# An antibody Fv against a Rhizobium mobilization protein

The surface this binder covers is mostly helical, with adjoining loops, and mixes hydrophobic side chains with charged ones. It belongs to a mobilization protein from Rhizobium, of which the sequence here may be a single domain.

Target sequence: MSLLSSRLKYTDEKLKELKLAQKVARKDKAKHFKDQRDVLKRKQLLVGAIVLDRVARGLWNFDEFSKMMEEELVRNEDRKLFELD

Starting Fv: VH: QVQLVQSGAEVKKPGASVKVSCKASGYTFTDDYISWVRQAPGQGIEWMGWILLSSGYTNYAQKVQGRVTMTTDRSTSTAYMDLRSLRSDDTAVYYCARFSAEYPFLGGDSDDSDVWGQGTTVTVSS VL: DVVMTQSPLSLPVTLGQPASISCRSSQSNALKLLFMTYNWFQQRPGQSPRRLIYKVSNRDSGVPDRFSGSGSGTDFTLKISRVEAEDVGFYYCMQDVAMIQTFGGGTKVEIK

Here is the predicted structure of the unmutated complex.
Amino acid sequence: MSLLSSRLKYTDEKLKELKLAQKVARKDKAKHFKDQRDVLKRKQLLVGAIVLDRVARGLWNFDEFSKMMEEELVRNEDRKLFELD
Amino acid sequence: QVQLVQSGAEVKKPGASVKVSCKASGYTFTDDYISWVRQAPGQGIEWMGWILLSSGYTNYAQKVQGRVTMTTDRSTSTAYMDLRSLRSDDTAVYYCARFSAEYPFLGGDSDDSDVWGQGTTVTVSS
Amino acid sequence: DVVMTQSPLSLPVTLGQPASISCRSSQSNALKLLFMTYNWFQQRPGQSPRRLIYKVSNRDSGVPDRFSGSGSGTDFTLKISRVEAEDVGFYYCMQDVAMIQTFGGGTKVEIK
């Protein structure tokens, strides 16, 4: 359970984010439905965009986001991509 | 027509507090931000923080963290900036400004222009 | 910790001539660069600031065509193609990184 659902402040912003994501997903869905691998990749891209937008809008503390990236990226190639050393 | 009207000039002594109001007219508070900045005499603009109007979530500049509180009152469409433990280097013109929320990664952008208050002069002297 | 270097500090121009103002950020963190954008603000004498350019190159509504923004990475430029008398005042760049705002020191534009 995310802390987001326990805070009234984040509920309004989350609803606006989901509405926007739904609009984008509707457009892609109407264009091409091929196979489930393509759908999973698109879902991952949308989740990523939502997370990045929360950081960009100041709704997720950057230091916490940065710490998560430091802790979760284990492969050397991935860490080099983000210059984490 | 959107306007932000700020409260009048204040003269304060060191150690006191000041609360500047910023009343919006011409629109309803939605997913916009009110940013607060200040400008010391003869100097540039310094960011103090922002408040998200829909939720009341805030973020403060590190220089004023712990001394500032930003709030909103939806019933009056008014934002407030309360600066405590005033020092002489807090002497400045304080501005509120409204900016629209943006979604750079999902791609949904607002096209609204910024709106600024007229400024509130706060003088801190002994 | 981020330093915004704006140049020149003073810019006397002749009416009808072009003007150019530069801004450079000391930001180098790769994750922060992902969330970085630049805005330009105008402050006419005795007035509140006004945004001219957002997201590097987009003109705000009601901003004349003679104002343009450009740049990439950490180097950004505001250009006025033909300066008019009403353009006198201060100009500020502003870096926005995940809603943390840092203003440049300002450039005074005046008619010589």

Numbering runs sequentially along each chain, without a standard antibody scheme, and binder residues are marked heavy or light. All structures and changes in binding are a model's predictions, and none is an experimental observation.

At the start, the heavy CDR-H3 loop lies along the target helix from A49 to R57, and CDR-H2 meets target G58 and L59. Light CDR-L1 reaches from that helix across target F62 to E83, with CDR-L3 beside target V55 through G58.

## Trial 1

Heavy Y57Q + light S28T is predicted to be neutral, and the starting design stays. Glutamine packs against target L59 as the tyrosine does, while light position 28 has no lasting contact either way. The aromatic ring at heavy 57 thus seems dispensable.

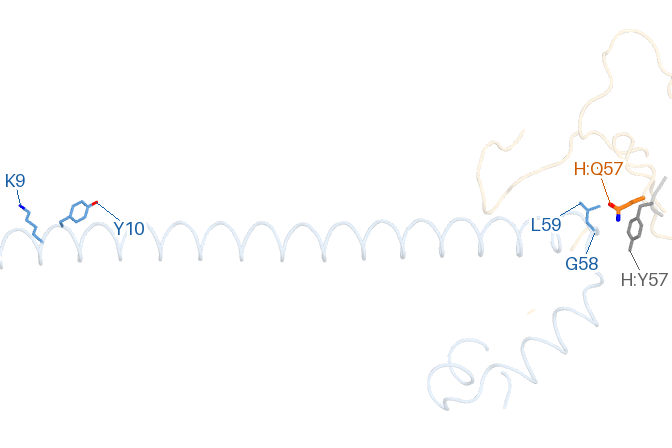
Heavy Y57Q near target G58 and L59, with the old side chain gray, the new one orange and target residues blue. Throughout, dashed lines are the polar contacts of just the one model drawn; only those that persist from model to model count as bonds in the text.

## Trial 2

Heavy F105Y + light F35Y ranks far lower, and the model cannot place the variant with confidence. Heavy F105 normally rests on target A49, L52 and D53, and light F35 on target L52, V55, A56, F62 and F65. Each substitution adds a hydroxyl to a largely nonpolar contact, where it may lack room or a hydrogen-bond partner.

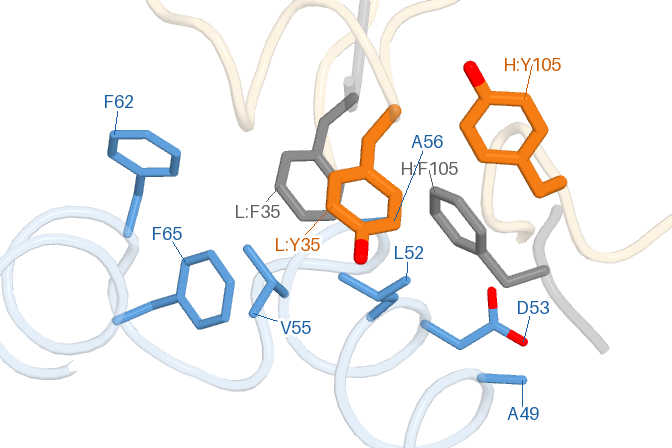
Light F35Y + heavy F105Y laid onto the earlier pose, with target A49, L52, V55 and F62.

## Trial 3

Heavy D31N + heavy L52K scores below the starting design. The asparagine only grazes target R57. The lysine packs on target L59, which the leucine just brushes, but brings a positive charge close to target R57. Repulsion may outweigh the added packing, including a new contact between light A30 and target F82.

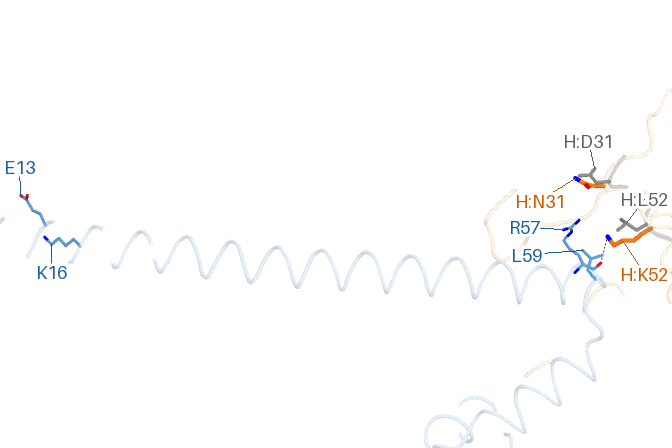
Heavy L52K + heavy D31N near target R57 and L59.

## Trial 4

Heavy Y103F + heavy F105W is predicted to be harmful. Tryptophan keeps the contacts of heavy F105, including its backbone hydrogen bond to target D53. Without its hydroxyl, heavy 103 still packs on target R57 but loses its hydrogen bond to it, along with its contact with target D53. Heavy P104 also leaves target A56. The lost bond is a plausible cause, though the larger ring may contribute.

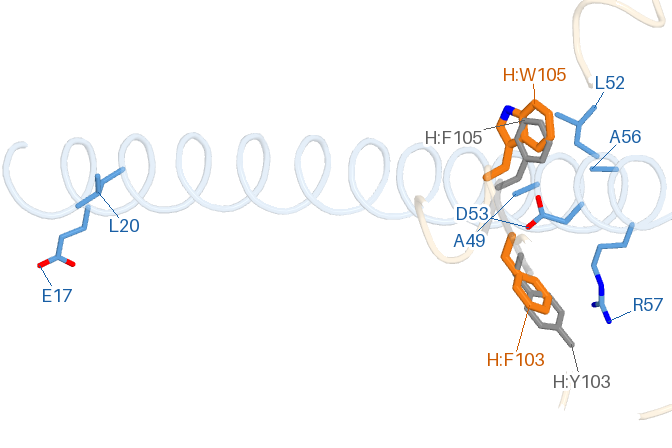
Heavy F105W + heavy Y103F with target A49, L52, D53 and R57.

## Trial 5

With heavy F105L + light S28Y, the design is much less likely to bind, by the model, and has no reliable pose. Leucine is hydrophobic but lacks the broad ring that lies against target A49, L52 and D53. Light S28 has no steady contact, so suspicion falls on the leucine, although a bulky tyrosine could disturb CDR-L1.

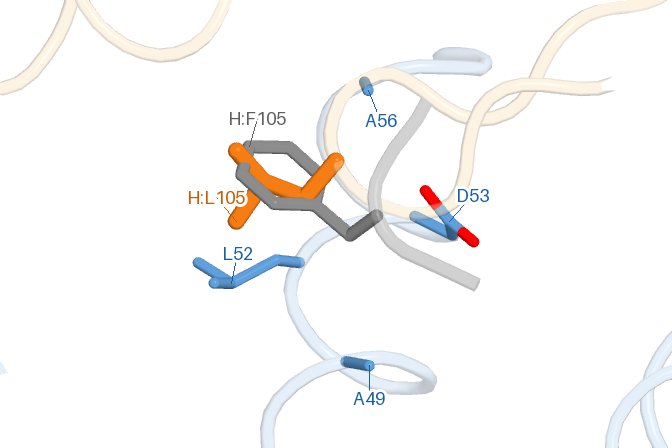
Heavy F105L laid onto the earlier pose, with target A49, L52 and D53.

## Trial 6

Light K32R + light V97L ranks higher and becomes the best design so far, so both substitutions carry forward. Arginine packs on target F62 as lysine does, and its flat guanidinium group may suit an aromatic neighbor. Light 97 stays off the target.

Nearby, light A30 gains packing on target F82 and a backbone hydrogen bond to target E83, while light L31 forms a backbone-to-backbone bond with target F82. CDR-L1 appears better seated, though neither substitution can take the credit alone.

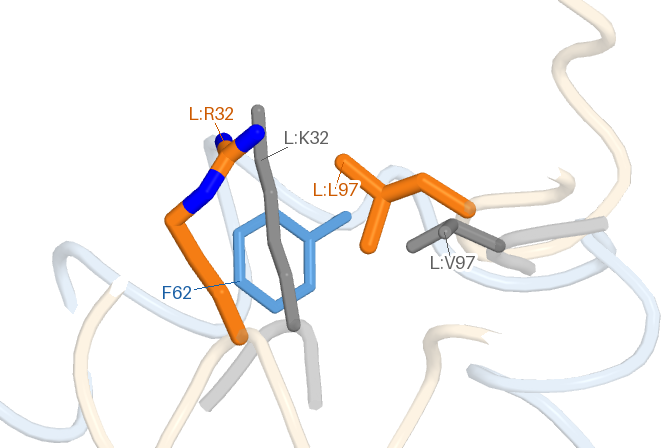
Light K32R + light V97L with target F62.

## Trial 7

Heavy Y57M + light A30V scores far below the best design so far. Methionine still touches target L59, and valine still touches target F82 and E83. However, the backbone hydrogen bonds from light 30 and 31 disappear, as does the contact of light M99 with target G58. Since heavy 57 tolerates glutamine, the likelier cause is branched valine crowding the close approach of the backbones.

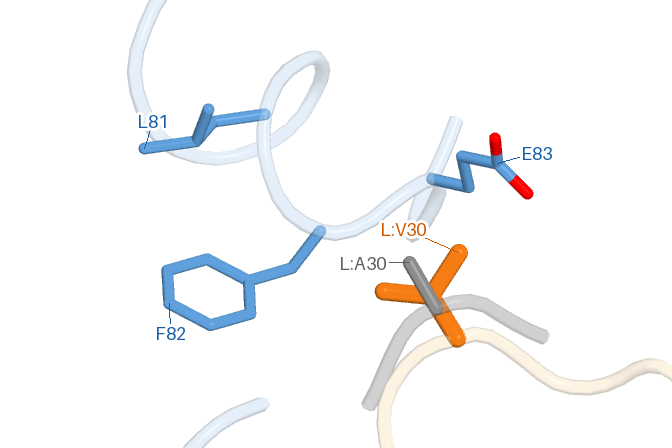
Light A30V beside target L81, F82 and E83.

## Trial 8

The model finds heavy L106Q + light A98F strongly deleterious and gives no dependable pose. Heavy L106 packs on target A49, I50 and D53, a mostly nonpolar patch that may suit glutamine poorly. Light A98 sits against target A56, where a phenyl ring may not fit.

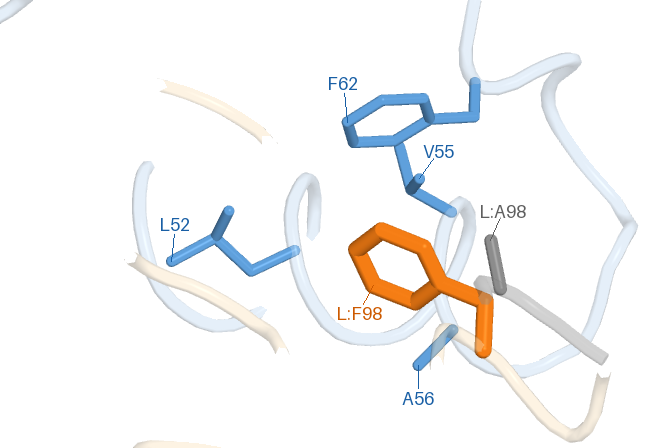
Light A98F with target L52, V55, A56 and F62.

## Trial 9

Heavy L52S + heavy F105I ranks much lower, with its placement uncertain. Serine shortens a side chain that packs on target L59 in the best design so far. Isoleucine replaces the flat ring on target A49, L52 and D53 with a branched shape. Either change could loosen the packing.

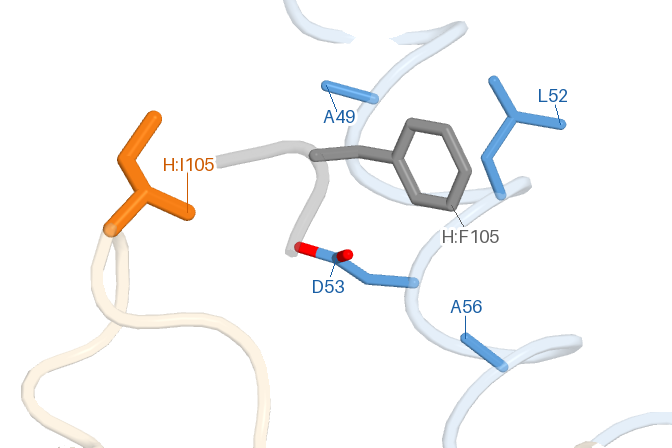
Heavy F105I laid onto the earlier pose, with target A49, L52 and D53.

## Trial 10

Heavy P104N + light F35G is predicted to be very harmful, and no convincing complex emerges. Glycine removes the entire side chain that bridges target L52, V55 and A56 to target F62 and F65. Losing proline, which rests on target A56, may also make CDR-H3 more flexible.

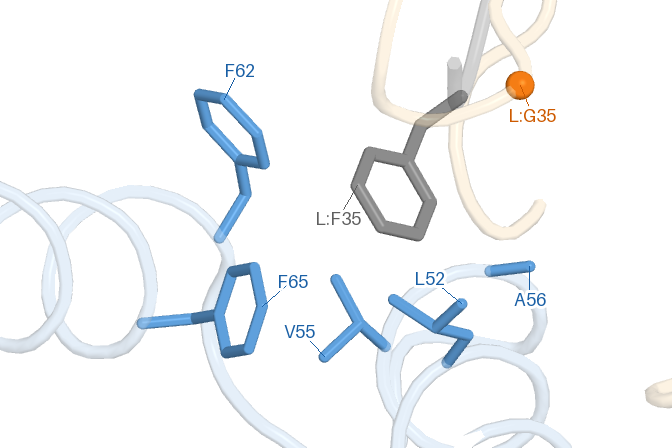
Light F35G laid onto the earlier pose, with target L52, V55, F62 and F65.

## Trial 11

Heavy Y103R + light F35N leaves the design far less likely to bind, by the model, again without a settled pose. Arginine would put a positive charge where tyrosine hydrogen-bonds to target R57. Asparagine is probably too small and polar for the hydrophobic patch under light F35.

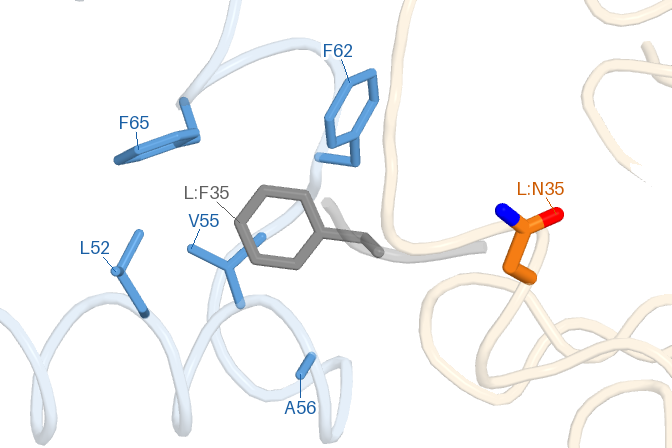
Light F35N laid onto the earlier pose, with target L52, V55, F62 and F65.

## Trial 12

Heavy P104R + light A98L ranks lower. Both positions give up target A56: arginine makes a backbone hydrogen bond to target D53, and leucine reaches target V55 and F62. Light R32 gains a salt bridge to target D63, but heavy W50, Y57 and L106 lose their packing on target G58, L59 and D53, respectively. The larger side chains may shift the Fv, costing more than they add.

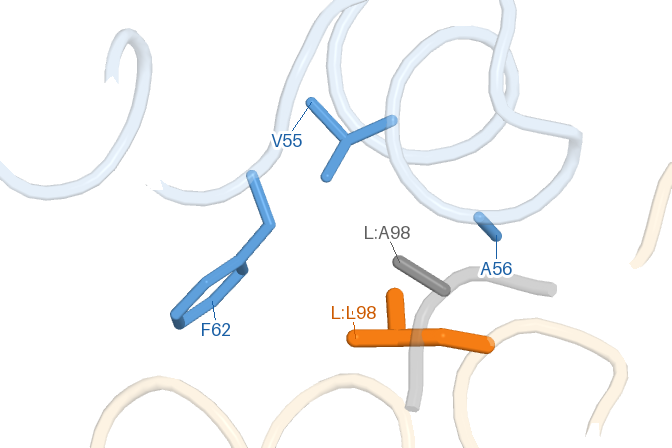
Light A98L with target V55, A56 and F62.

## Trial 13

Heavy S100N + heavy D114E is predicted to be beneficial, and both join the best design so far. Neither CDR-H3 position holds a steady contact with the target before or after, so contacts do not explain the gain. An effect on loop shape is possible.

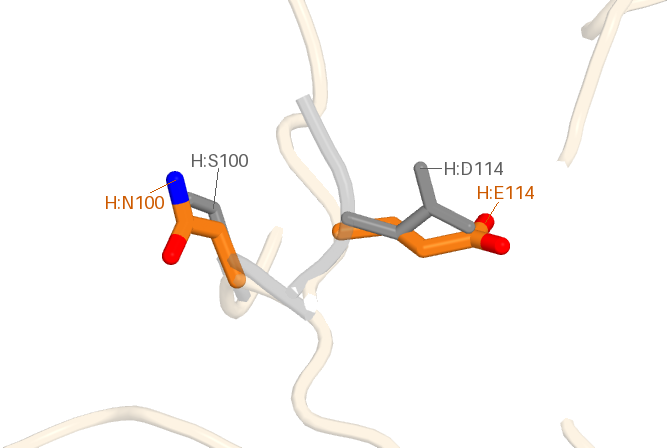
Heavy S100N + heavy D114E, with no target residue close enough to draw.

## Trial 14

Heavy L52V + heavy L106W scores well below this new best, and the model cannot position it reliably. Valine may be too short to reach target L59. Tryptophan may be too bulky for the spot where heavy L106 packs on target A49 and I50 while its backbone bonds to target D53.

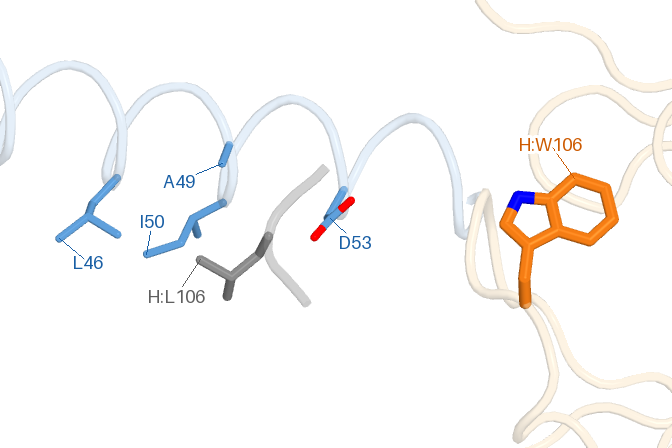
Heavy L106W laid onto the earlier pose, with target L46, A49, I50 and D53.

## Trial 15

Heavy E102G + light R32K is predicted to be deleterious. Glycine gains a backbone hydrogen bond to target R57, which the glutamate only skims, but heavy Y33 and Y103 lose their bonds to that residue. Target A56 trades heavy P104 for light A98, and lysine still packs on target F62. Disturbance around target R57 could explain the drop, as could undoing the earlier arginine substitution.

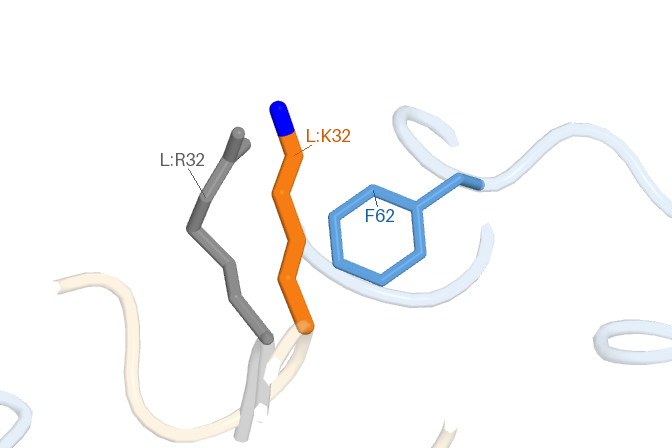
Light R32K beside target F62.

## Trial 16

Heavy Y33N + light L34R ranks far lower and yields no trustworthy pose. Asparagine is probably too short to keep the tyrosine's hydrogen bond to the backbone of target R57. Arginine introduces a charge where leucine lightly touches the nonpolar target F82.

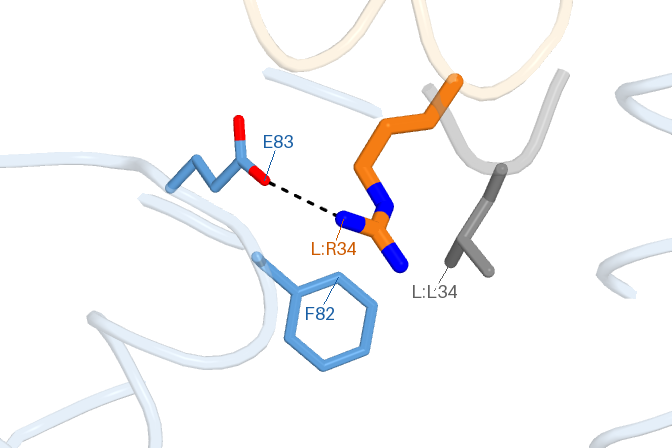
Light L34R near target F82 and E83.

## Trial 17

By the model, heavy L106Y + light A30N is much less likely to bind, and its pose is unresolved. Tyrosine brings bulk and a hydroxyl to target A49 and I50. Asparagine enlarges the alanine nestled against target F82 and E83, possibly obstructing its backbone hydrogen bond.

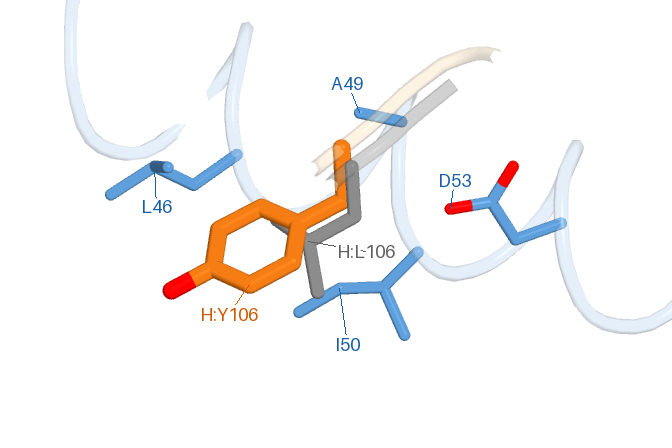
Heavy L106Y laid onto the earlier pose, with target L46, A49, I50 and D53.

## Trial 18

Heavy Y33H + light M99T is predicted to be strongly harmful. Histidine loses the bond to the backbone of target R57, and threonine keeps target R57 but no longer reaches target G58. Heavy L52 leaves target L59. Light L31 gains target F65 but loses target L84 and its backbone bond with target F82. The shorter side chains apparently unsettle a wide area.

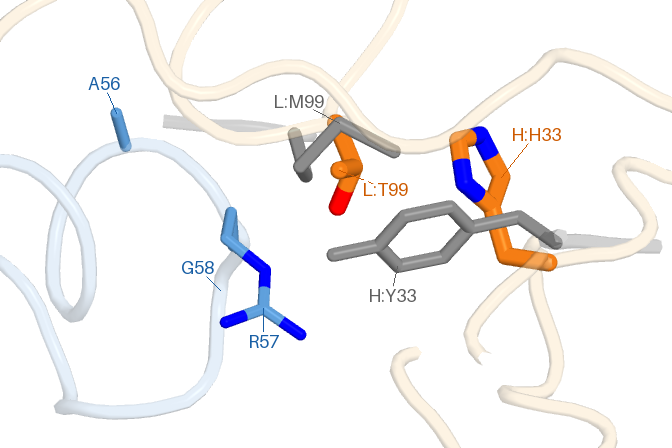
Light M99T + heavy Y33H with target A56, R57 and G58.

## What the target wants from a binder

The best design overall carries light K32R + light V97L and heavy S100N + heavy D114E. It ranks far higher than the start, with moderate confidence in its predicted interface.

Final Fv: VH: QVQLVQSGAEVKKPGASVKVSCKASGYTFTDDYISWVRQAPGQGIEWMGWILLSSGYTNYAQKVQGRVTMTTDRSTSTAYMDLRSLRSDDTAVYYCARFNAEYPFLGGDSDDSEVWGQGTTVTVSS VL: DVVMTQSPLSLPVTLGQPASISCRSSQSNALRLLFMTYNWFQQRPGQSPRRLIYKVSNRDSGVPDRFSGSGSGTDFTLKISRVEAEDVGFYYCMQDLAMIQTFGGGTKVEIK

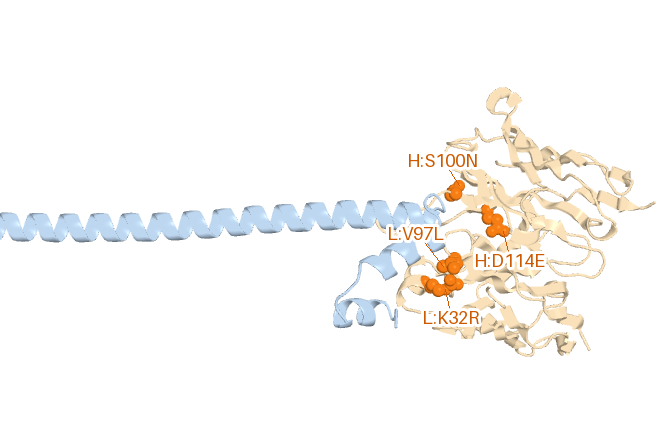
The final complex, with the target pale blue, the binder pale orange and side chains that differ from the start as orange spheres.

Because substitutions come in pairs, preferences at single positions are inferences. The predictions favor a hydrophobic core: phenylalanine at light 35 between the target helices, with phenylalanine at heavy 105 and leucine at heavy 106 on target A49, I50 and L52, their backbones bonding to target D53.

Around target R57, they favor hydrogen-bonding tyrosines at heavy 33 and 103. Compact heavy P104 and light A98 suit target A56 and V55, while light M99 and heavy L52 supply nonpolar reach to target G58 and L59. In CDR-L1, small light A30 and hydrophobic light L31 allow backbone bonds to target E83 and F82, with light R32 on target F62. Heavy 57 and light 28 appear to allow some variation.

The predictions argue against polar or resized core residues, positive charge near target R57, and extra bulk at light 30 or 98.